Reshaping a minibinder against a Mycobacteriales hydrolase

The target is an alpha/beta hydrolase family protein from Mycobacteriales, or possibly one domain of it. Its site is a largely hydrophobic helical surface with some polar and charged residues.

Target sequence: MAGLATAPGAPAAATPSSPDGSRVVDSYTDDPQQVTLLVHSASMNRTVPVTVLTPRDRTRPAPTLYLLNGAGGGEDSATWDARTTYKRYFADRHAYVVTPIGGAYSYYTDWQRDDPALGRNKWQTFLTKELPPLIDDEFDTTGVNAIAGISMAGTSVLNLAIAAPGLYRSVAAFSGCARTSDPAGQQYIRLVVEDRGQADMTNMWGPLDGPGWRANDPYLNAAKLRGSKVYMTTGTGAPGVHEQLTDPSIAGDGFTLANQAIVGGGIEVAIDICTRQMVERMRALDVPVQVNFRPTGTHSWGYWQDDLYQTWPRIERDLR

Starting binder sequence: LPKGIYFRAVFKGDIAYILFFSMEKYKIALIKYDMKTGEITNLAENDDYKNVDRLEFLRENGII

A model of the two together, with the target as the first chain:
């Protein structure tokens, strides 16, 4: 750090922290178009690595895409970096692409209680209040933002947009179930938080029949999305172009193919159902939404890569 | 295949043992799916979908 924030009693020389004292504590550049920030989150009292893809031309301001990993939060091998060509895709696109590393199984929300397995999770506070001012200060951004996420994070980005009106001009949910408080939604969240995360989902939003779950249900709160341009995608669960041995995600492994087709297919059937319910509700409420109902496709990274690349031109236009 | 939240599949040869929450029955269900023939056999169900230990359910039914 080039000694900026440490002049006690001096005129204002340091880059300000976010409103609650969160700050960039370090940065690394491994690549001309990639920076990793170490961001101290005051609300979580932890340091969060944040990967930033930078535009090729940094002499003019660029908008920001907050791009969230899935259930593993980027702490595993199932990431945008490992499973897609997104770094190559964005190399010539004029945007900052910001991806926090952390929040595994957290639903990127503010938990009502700390959890013995996951600790203190205030990811809504982080993503809506702590991180955006730090990104805008660190880089020459336009201050205009979009947010996108897959699976767990597809649900999360809808809730984040609801919680922070005006922050995200565009919101893209890829394979995200927008109903969280109904029986199927709660079973899906149990798969993520309890089965995979070894955590207690009542520490997240309280009792299952309580107001915390309803407050974090995008379907019930759909009218609050009216201020954002909303994009949603889903497959039908039927095997599609990525369910073949030659697909890079399969790499010739018949077990991986069977699991993707069966478990990934089954999950995506459920996603298709709740996405259709959400779109129907949004349309009944006159809340604009652009949806891609793919005729095939499973709950897997090949489709999420396709979704991002097919949706980005529309998001880019929104961010101008 | 039945509509539900698919928690996991255990593969043994051409057979997939699939554990899921049935959106039609509102139960935890365990099925045997023959991937060669398409045949589906319902092996077990549990009405207590909110509380059942899903790994233990698989063990009790001899899947793991």
């Amino acid at each position: 750090m080039a000694g900026l924030a440490t002049a006690p009693g001096a005129p204002a020389a340091a880059t300000p922290s976010s409103p609650d004292g969160s700050r960039v504590v370090d940065s690394y550049t491994d690549d001309p178009q990639q920076v990793t920030l170490l961001v101290h989150s005051a609300s979580m009292n932890r340091t969060v690595p944040v990967t930033v893809l930078t535009p090729r031309d940094r002499t003019r301001p660029a908008p920001t895409l907050y791009l969230l990993n899935g259930a593993g939060g980027g702490e595993d091998s199932a990431t945008w970096d490992a499973r897609t060509t997104y770094k190559r895709y964005f190399a010539d696109r004029h945007a900052y692409v910001v991806t926090p590393i952390g929040g595994a199984y957290s639903y990127y929300t503010d938990w009502q209680r700390d959890d013995p397995a996951l600790g203190r999770n205030k990811w809504q506070t982080f993503l809506t209040k702590e991180l955006p001012p730090l990104i805008d200060d660190e880089f020459d951004t336009t201050g205009v933002n979009a947010i996108a996420g897959i699976s767990m994070a597809g649900t999360s980005v809808l809730n984040l947009a609801i919680a922070a009106p005006g922050l995200y001009r565009s919101v893209a949910a890829f394979s995200g179930c927008a109903r969280t408080s109904d029986p199927a939604g709660q079973q899906y969240i149990r798969l993520v938080v309890e089965d995979r995360g070894q955590a207690d989902m009542t520490n997240m939003w309280g009792p299952l029949d309580g107001p915390g779950w309803r407050a974090n249900d995008p379907y019930l709160n759909a009218a609050k999305l009216r201020g954002s341009k909303v994009y949603m995608t889903t497959g039908t669960g039927a095997p599609g172009v990525h369910e073949q041995l030659t697909d890079p995600s399969i790499a010739g492994d018949g077990f991986t193919l069977a699991n993707q087709a069966i478990v990934g297919g089954g999950i995506e059937v459920a996603i298709d159902i709740c996405t259709r319910q959400m779109v129907e509700r949004m349309r009944a409420l006159d809340v604009p939404v652009q949806v891609n109902f793919r005729p095939t496709g499973t709950h897997s990274w090949g489709y999420w890569q396709d979704d991002l690349y097919q949706t980005w031109p529309r998001i880019e236009r929104d961010l101008r | 295949l039945p509509k539900g939240i698919y928690f996991r599949a255990v593969f043994k040869g051409d057979i997939a043992y699939i554990l899921f929450f049935s959106m039609e029955k509102y139960k935890i269900a365990l099925i045997k799916y023959d991937m060669k023939t398409g045949e589906i056999t319902n092996l077990a169900e549990n009405d207590d979908y909110k509380n059942v230990d899903r790994l233990e359910f698989l063990r009790e039914n001899g899947i793991i």

All structures and binding outcomes here come from computation, and none has been measured. Residues numbered up to 64 belong to the binder, and all higher numbers to the target. Each trial starts from the best design so far and is compared with it.

What happens if we change Phe11 to Tyr, where the binder's first strand rests on the target's Phe255, Ala258, Asn259 and Ile262? Predicted affinity rises, and the mutation is kept. The ring leaves Ala258 and Ile262 but stays against Phe255 and Asn259, and a new hydrogen bond to Asn259 probably explains the gain.

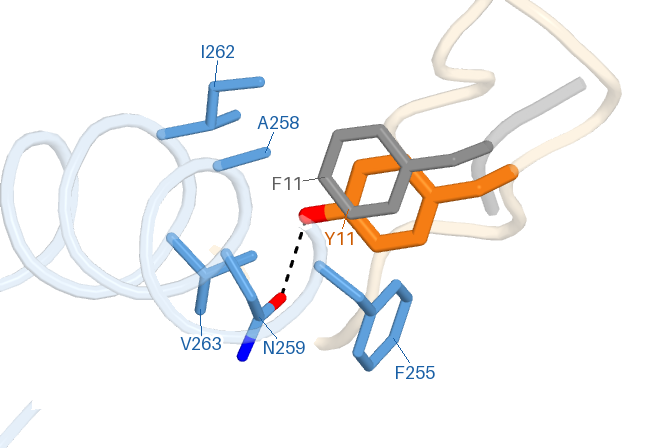
Phe11 to Tyr, with the old side chain gray, the new one orange, and target residues including Phe255 and Asn259 blue. These views use one predicted model apiece and draw its polar contacts as dashes; a bond that most other predictions lack is treated as absent in the text.

Tyr11 now bonds to Asn259, while in the loops Met23 touches Ala184, Ala270 and Ile273, and Tyr49 meets Pro183 and Gln187. What about Tyr11 to Glu, Met23 to Trp and Tyr49 to Gln? Predicted affinity falls sharply, and the variant cannot be placed reliably. Losing two rings or crowding the methionine's space could be responsible.

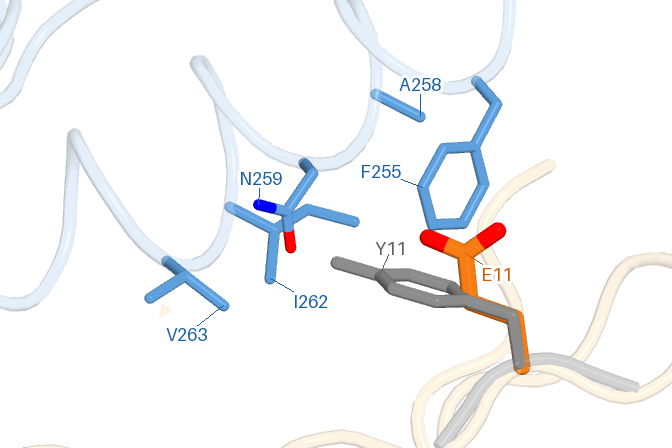
Tyr11 to Glu, overlaid on the earlier pose beside target Phe255 and Asn259.

Phe7 lies on Gln187 and Leu191, Phe21 on the second strand covers Pro183, Ala184 and Gln187, and the loop backbone at Lys50 hydrogen-bonds to Arg190. How do Phe7 to Leu, Phe21 to Tyr and Lys50 to Asp fare? The variant is predicted to bind far worse, with no dependable pose. Leucine may cover less surface, and the added hydroxyl may be awkward to bury.

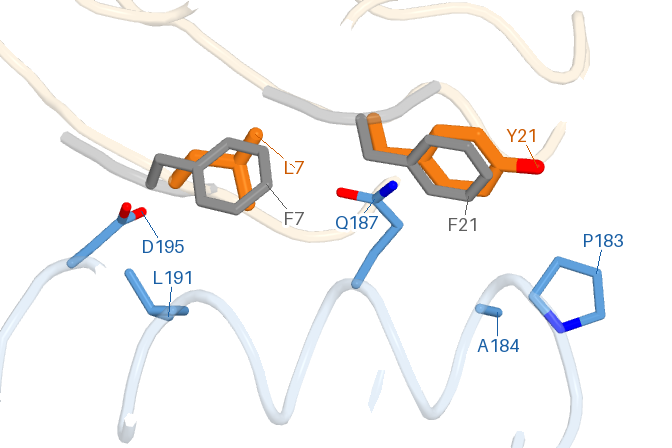
Phe21 to Tyr and Phe7 to Leu, near target Pro183, Gln187 and Leu191.

Consider Phe20 to Leu on the second strand, with Tyr26 to Glu and Ala29 to Val on the third. Only Tyr26 steadily touches the target, at Pro183, so what would you expect? Predicted affinity increases, and all three carry forward. Glu26 still meets Pro183 and the others make no lasting contact, so the contacts leave this gain unexplained.

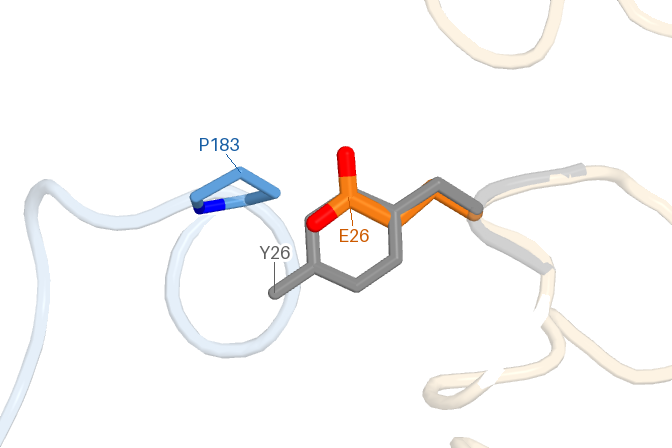
Tyr26 to Glu beside target Pro183.

Arg8 grazes Val263, while Phe21 and Met23 share Ala184 among their partners. What comes of Arg8 to Leu, Phe21 to Trp and Met23 to Phe? This design is predicted to bind much more weakly. The new residues keep the same partners, but Lys3 loses Ile273, Glu26 loses Pro183, and Arg54 loses its salt bridge to Glu194 while gaining packing against Asp195. The bulkier rings may shift the whole binder.

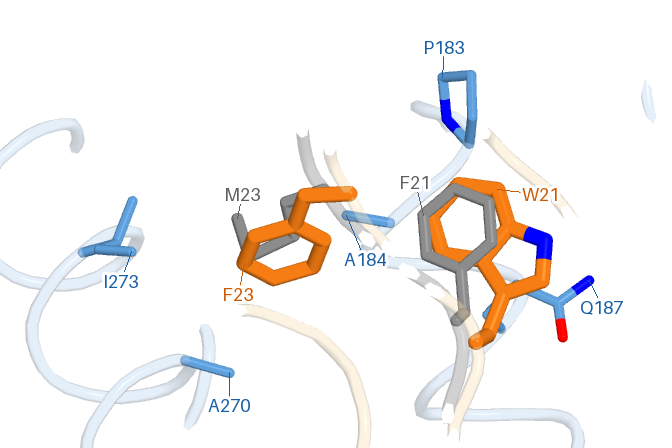
Phe21 to Trp and Met23 to Phe, near target Ala184, Gln187 and Ile273.

Ala16 on the second strand brushes Ile262, and both Phe21 and Tyr49 lean on Gln187. Where do Ala16 to Gly, Phe21 to Asn and Tyr49 to Phe take us? Predicted affinity decreases steeply, and no clear pose emerges. Asparagine probably cannot replace the ring's nonpolar surface, and glycine may loosen the strand.

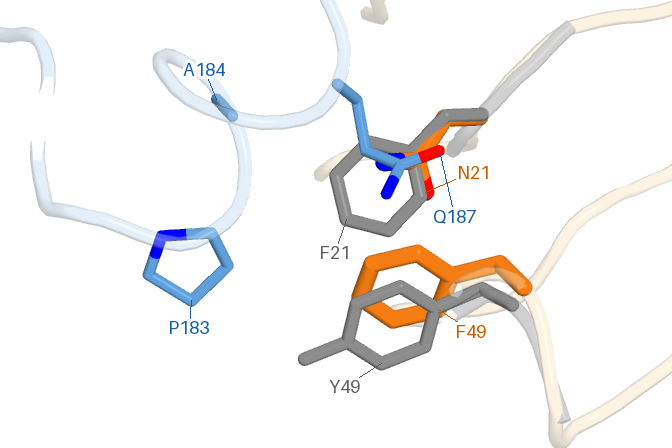
Phe21 to Asn and Tyr49 to Phe, overlaid on the earlier pose near target Pro183, Ala184 and Gln187.

What does Lys50 to Arg do, at the residue that hydrogen-bonds to Arg190? Predicted affinity is essentially unchanged, so lysine stays. Arginine makes the same bond through its backbone, which likely explains why exchanging these positive side chains matters little.

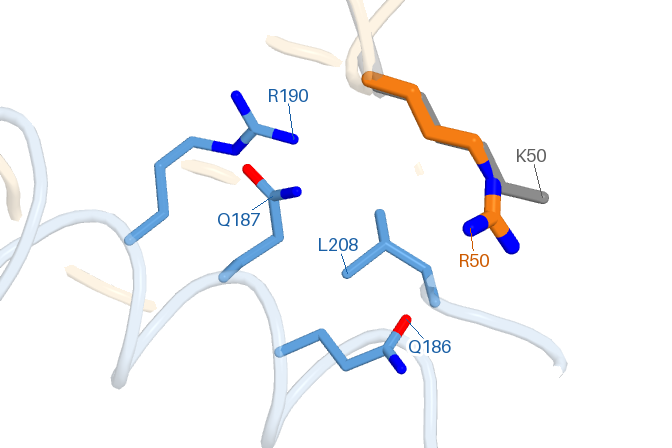
Lys50 to Arg near target Gln187 and Arg190.

Arg54, on the binder's helix, lies against the similarly charged Arg190 and forms salt bridges with Glu194 and Asp195. Gly4 skims Gly266 and Ala270, and Tyr49 touches Gln187. What follows from Gly4 to Ser, Tyr49 to Leu and Arg54 to Lys? Predicted affinity falls a long way, leaving the pose uncertain. Lysine keeps the charge but may not span both acids, though either other mutation could be to blame.

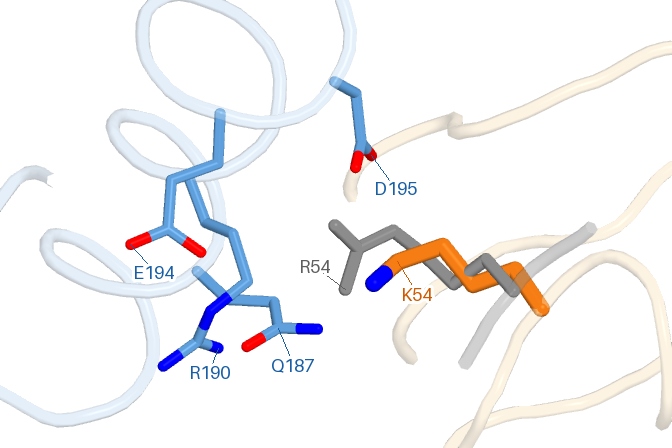
Arg54 to Lys beside target Arg190, Glu194 and Asp195.

Tyr6 sits on Val263 and Gly266, while Gln187 meets Tyr49 and, faintly, Ile28 of the third strand. Do Tyr6 to Leu, Ile28 to Leu and Tyr49 to Arg help or hurt? The result is predicted to bind far worse and has no trustworthy placement. A flat ring may fit over the target's glycine better than a branched leucine does.

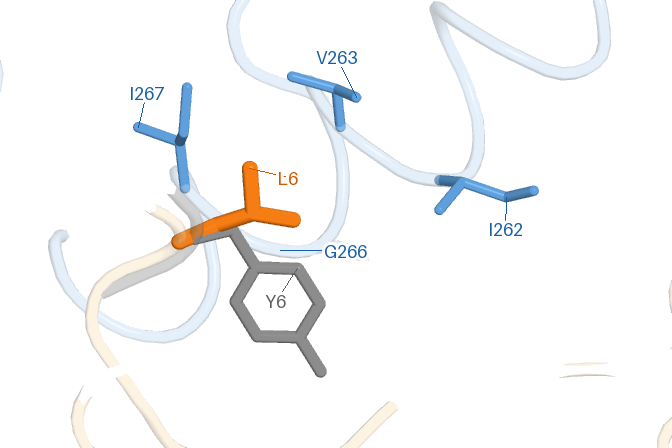
Tyr6 to Leu beside target Val263 and Gly266.

Ala9 on the first strand just reaches Asn259 and Val263, Lys50 bonds to Arg190, and Arg54 pairs with the two acids. What if we combine Ala9 to Ser, Lys50 to Asn and Arg54 to Ile? Predicted affinity decreases greatly, and the new contacts cannot be read reliably. Isoleucine cannot form salt bridges, which is one plausible cause.

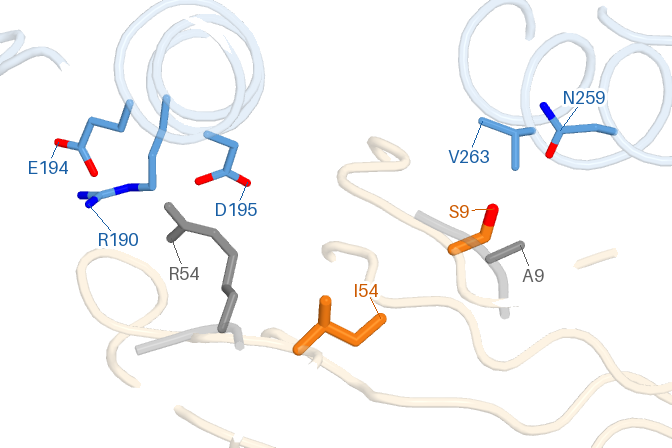
Arg54 to Ile and Ala9 to Ser, overlaid on the earlier pose near target Glu194, Asp195 and Val263.

Lys3, in a loop, rests on Val269 and Ile273. Along the first strand, Ile5 meets Gln187 and Tyr188, and Phe7 meets Gln187 and Leu191. How does the binder take Lys3 to Ile, Ile5 to Leu and Phe7 to Leu? It is predicted to bind far more weakly, without a settled pose. Every replacement is hydrophobic, which suggests that shape matters here too.

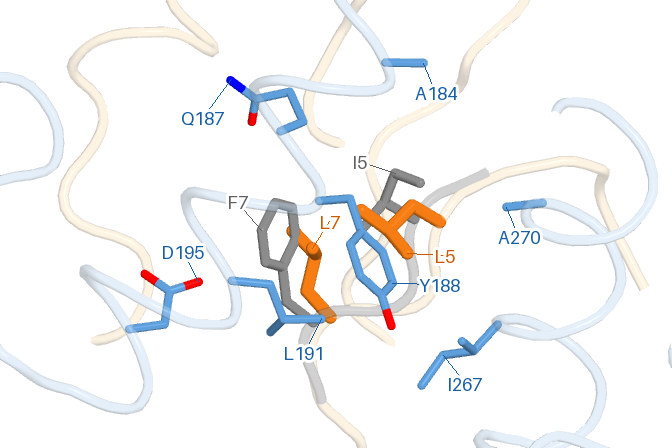
Ile5 to Leu and Phe7 to Leu, near target Gln187, Tyr188 and Leu191.

With Tyr6 on Val263 and Gly266, and Phe7 and Phe21 both on Gln187, what do Tyr6 to Phe, Phe7 to Leu and Phe21 to Tyr bring? Predicted affinity falls heavily, and the binder's position is unresolved. The mutations at 7 and 21 also appear together in an earlier loss, casting suspicion on that pair without separating them.

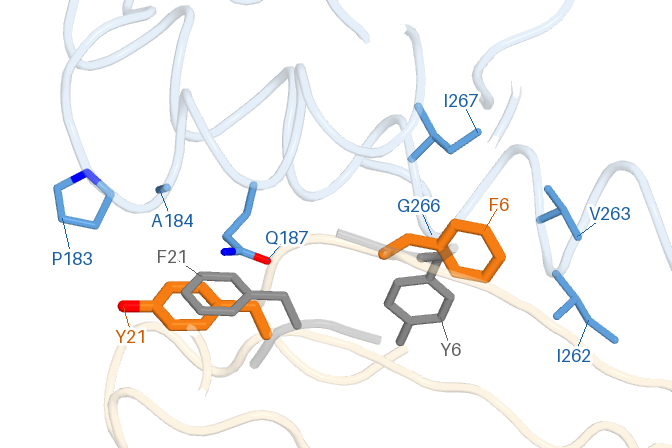
Tyr6 to Phe and Phe21 to Tyr, near target Pro183, Gln187, Val263 and Gly266.

Tyr6 lies against Val263, Ala9 grazes it, and Ser22 on the second strand has no regular target partner. What is the effect of Tyr6 to Phe, Ala9 to Val and Ser22 to Asp? The design is predicted to bind more tightly and becomes the best design so far. Phe6 covers Ile262 and Gly266, Val9 settles on Val263, and Ile5 gains Leu191, although Ile18 loses Ile262. Better hydrophobic packing is a reasonable inference, but no single mutation can take the credit.

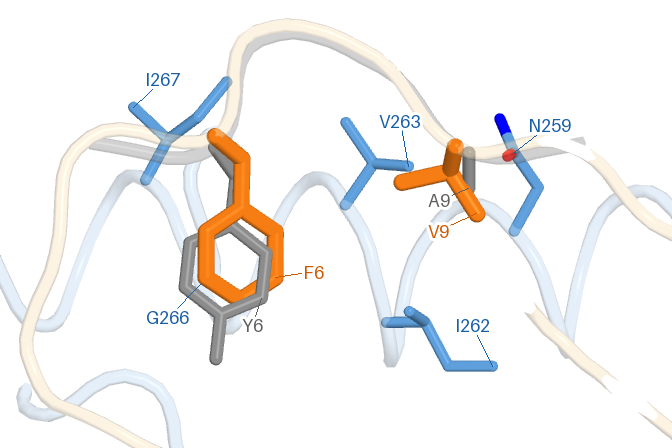
Tyr6 to Phe and Ala9 to Val, beside target Ile262, Val263 and Gly266.

Ile5 and Phe7 now share Leu191, and both touch Gln187, as does Tyr49. What should we expect from Ile5 to Phe, Phe7 to Lys and Tyr49 to Leu? Predicted affinity decreases sharply, with no convincing pose. A charge beside Leu191 may be costly, and a ring at position 5 may not fit.

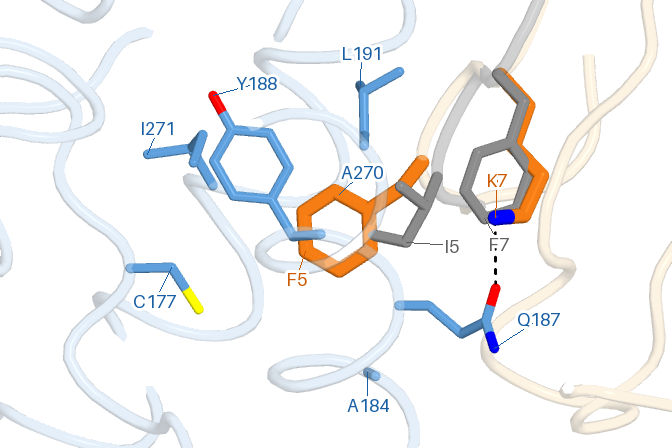
Ile5 to Phe and Phe7 to Lys, near target Gln187, Tyr188 and Leu191.

Phe21 covers Pro183, Ala184 and Gln187, Tyr49 adjoins Gln187, and the Lys50 backbone holds Arg190. How do Phe21 to Leu, Tyr49 to Phe and Lys50 to Gly turn out? The variant is predicted to bind much worse, and its placement is doubtful. Leucine may leave a gap, while glycine could make the loop too mobile.

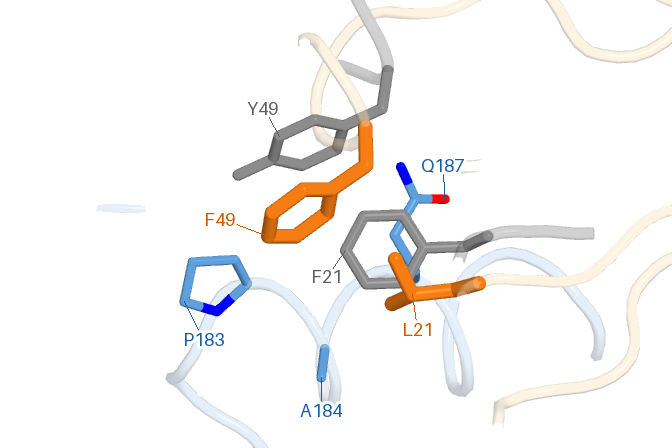
Phe21 to Leu and Tyr49 to Phe, beside target Pro183, Ala184 and Gln187.

The best design overall carries Tyr6 to Phe, Ala9 to Val, Phe11 to Tyr, Phe20 to Leu, Ser22 to Asp, Tyr26 to Glu and Ala29 to Val. It is predicted to bind far better than the start, through a confidently modelled interface.

Final binder sequence: LPKGIFFRVVYKGDIAYILLFDMEKEKIVLIKYDMKTGEITNLAENDDYKNVDRLEFLRENGII

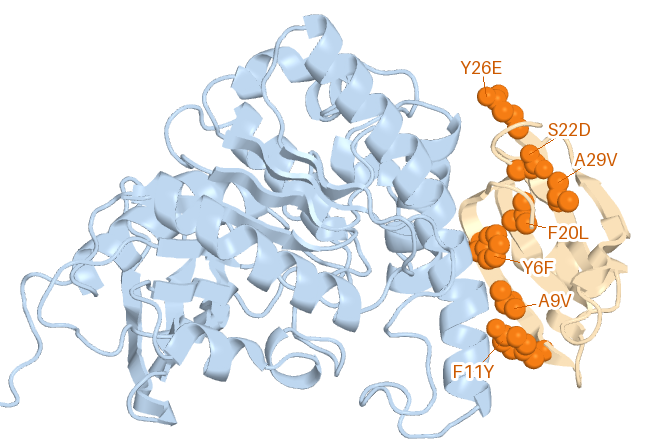
The final complex, with the target pale blue, the binder pale orange, and side chains that differ from the start as orange spheres.

So what does this target want? The predictions favor a closely fitted hydrophobic first strand, with Ile5 and Phe7 against the target's Gln187 and Leu191, a ring at position 6 over Gly266, and Val9 on Val263. Tyr11 adds a hydrogen bond to Asn259 and is the only gain traced to one mutation. Around that strand, they favor keeping Phe21 and Met23 on Ala184, Tyr49 on Gln187, lysine or arginine at position 50 with its backbone bonded to Arg190, and Arg54 paired with Glu194 and Asp195.

They disfavor replacing Phe7, Phe21, Tyr49 or Arg54, even with similar residues, and putting a ring at position 23. Those losses all involve several mutations at once, so they mark positions to treat cautiously without proving any one indispensable.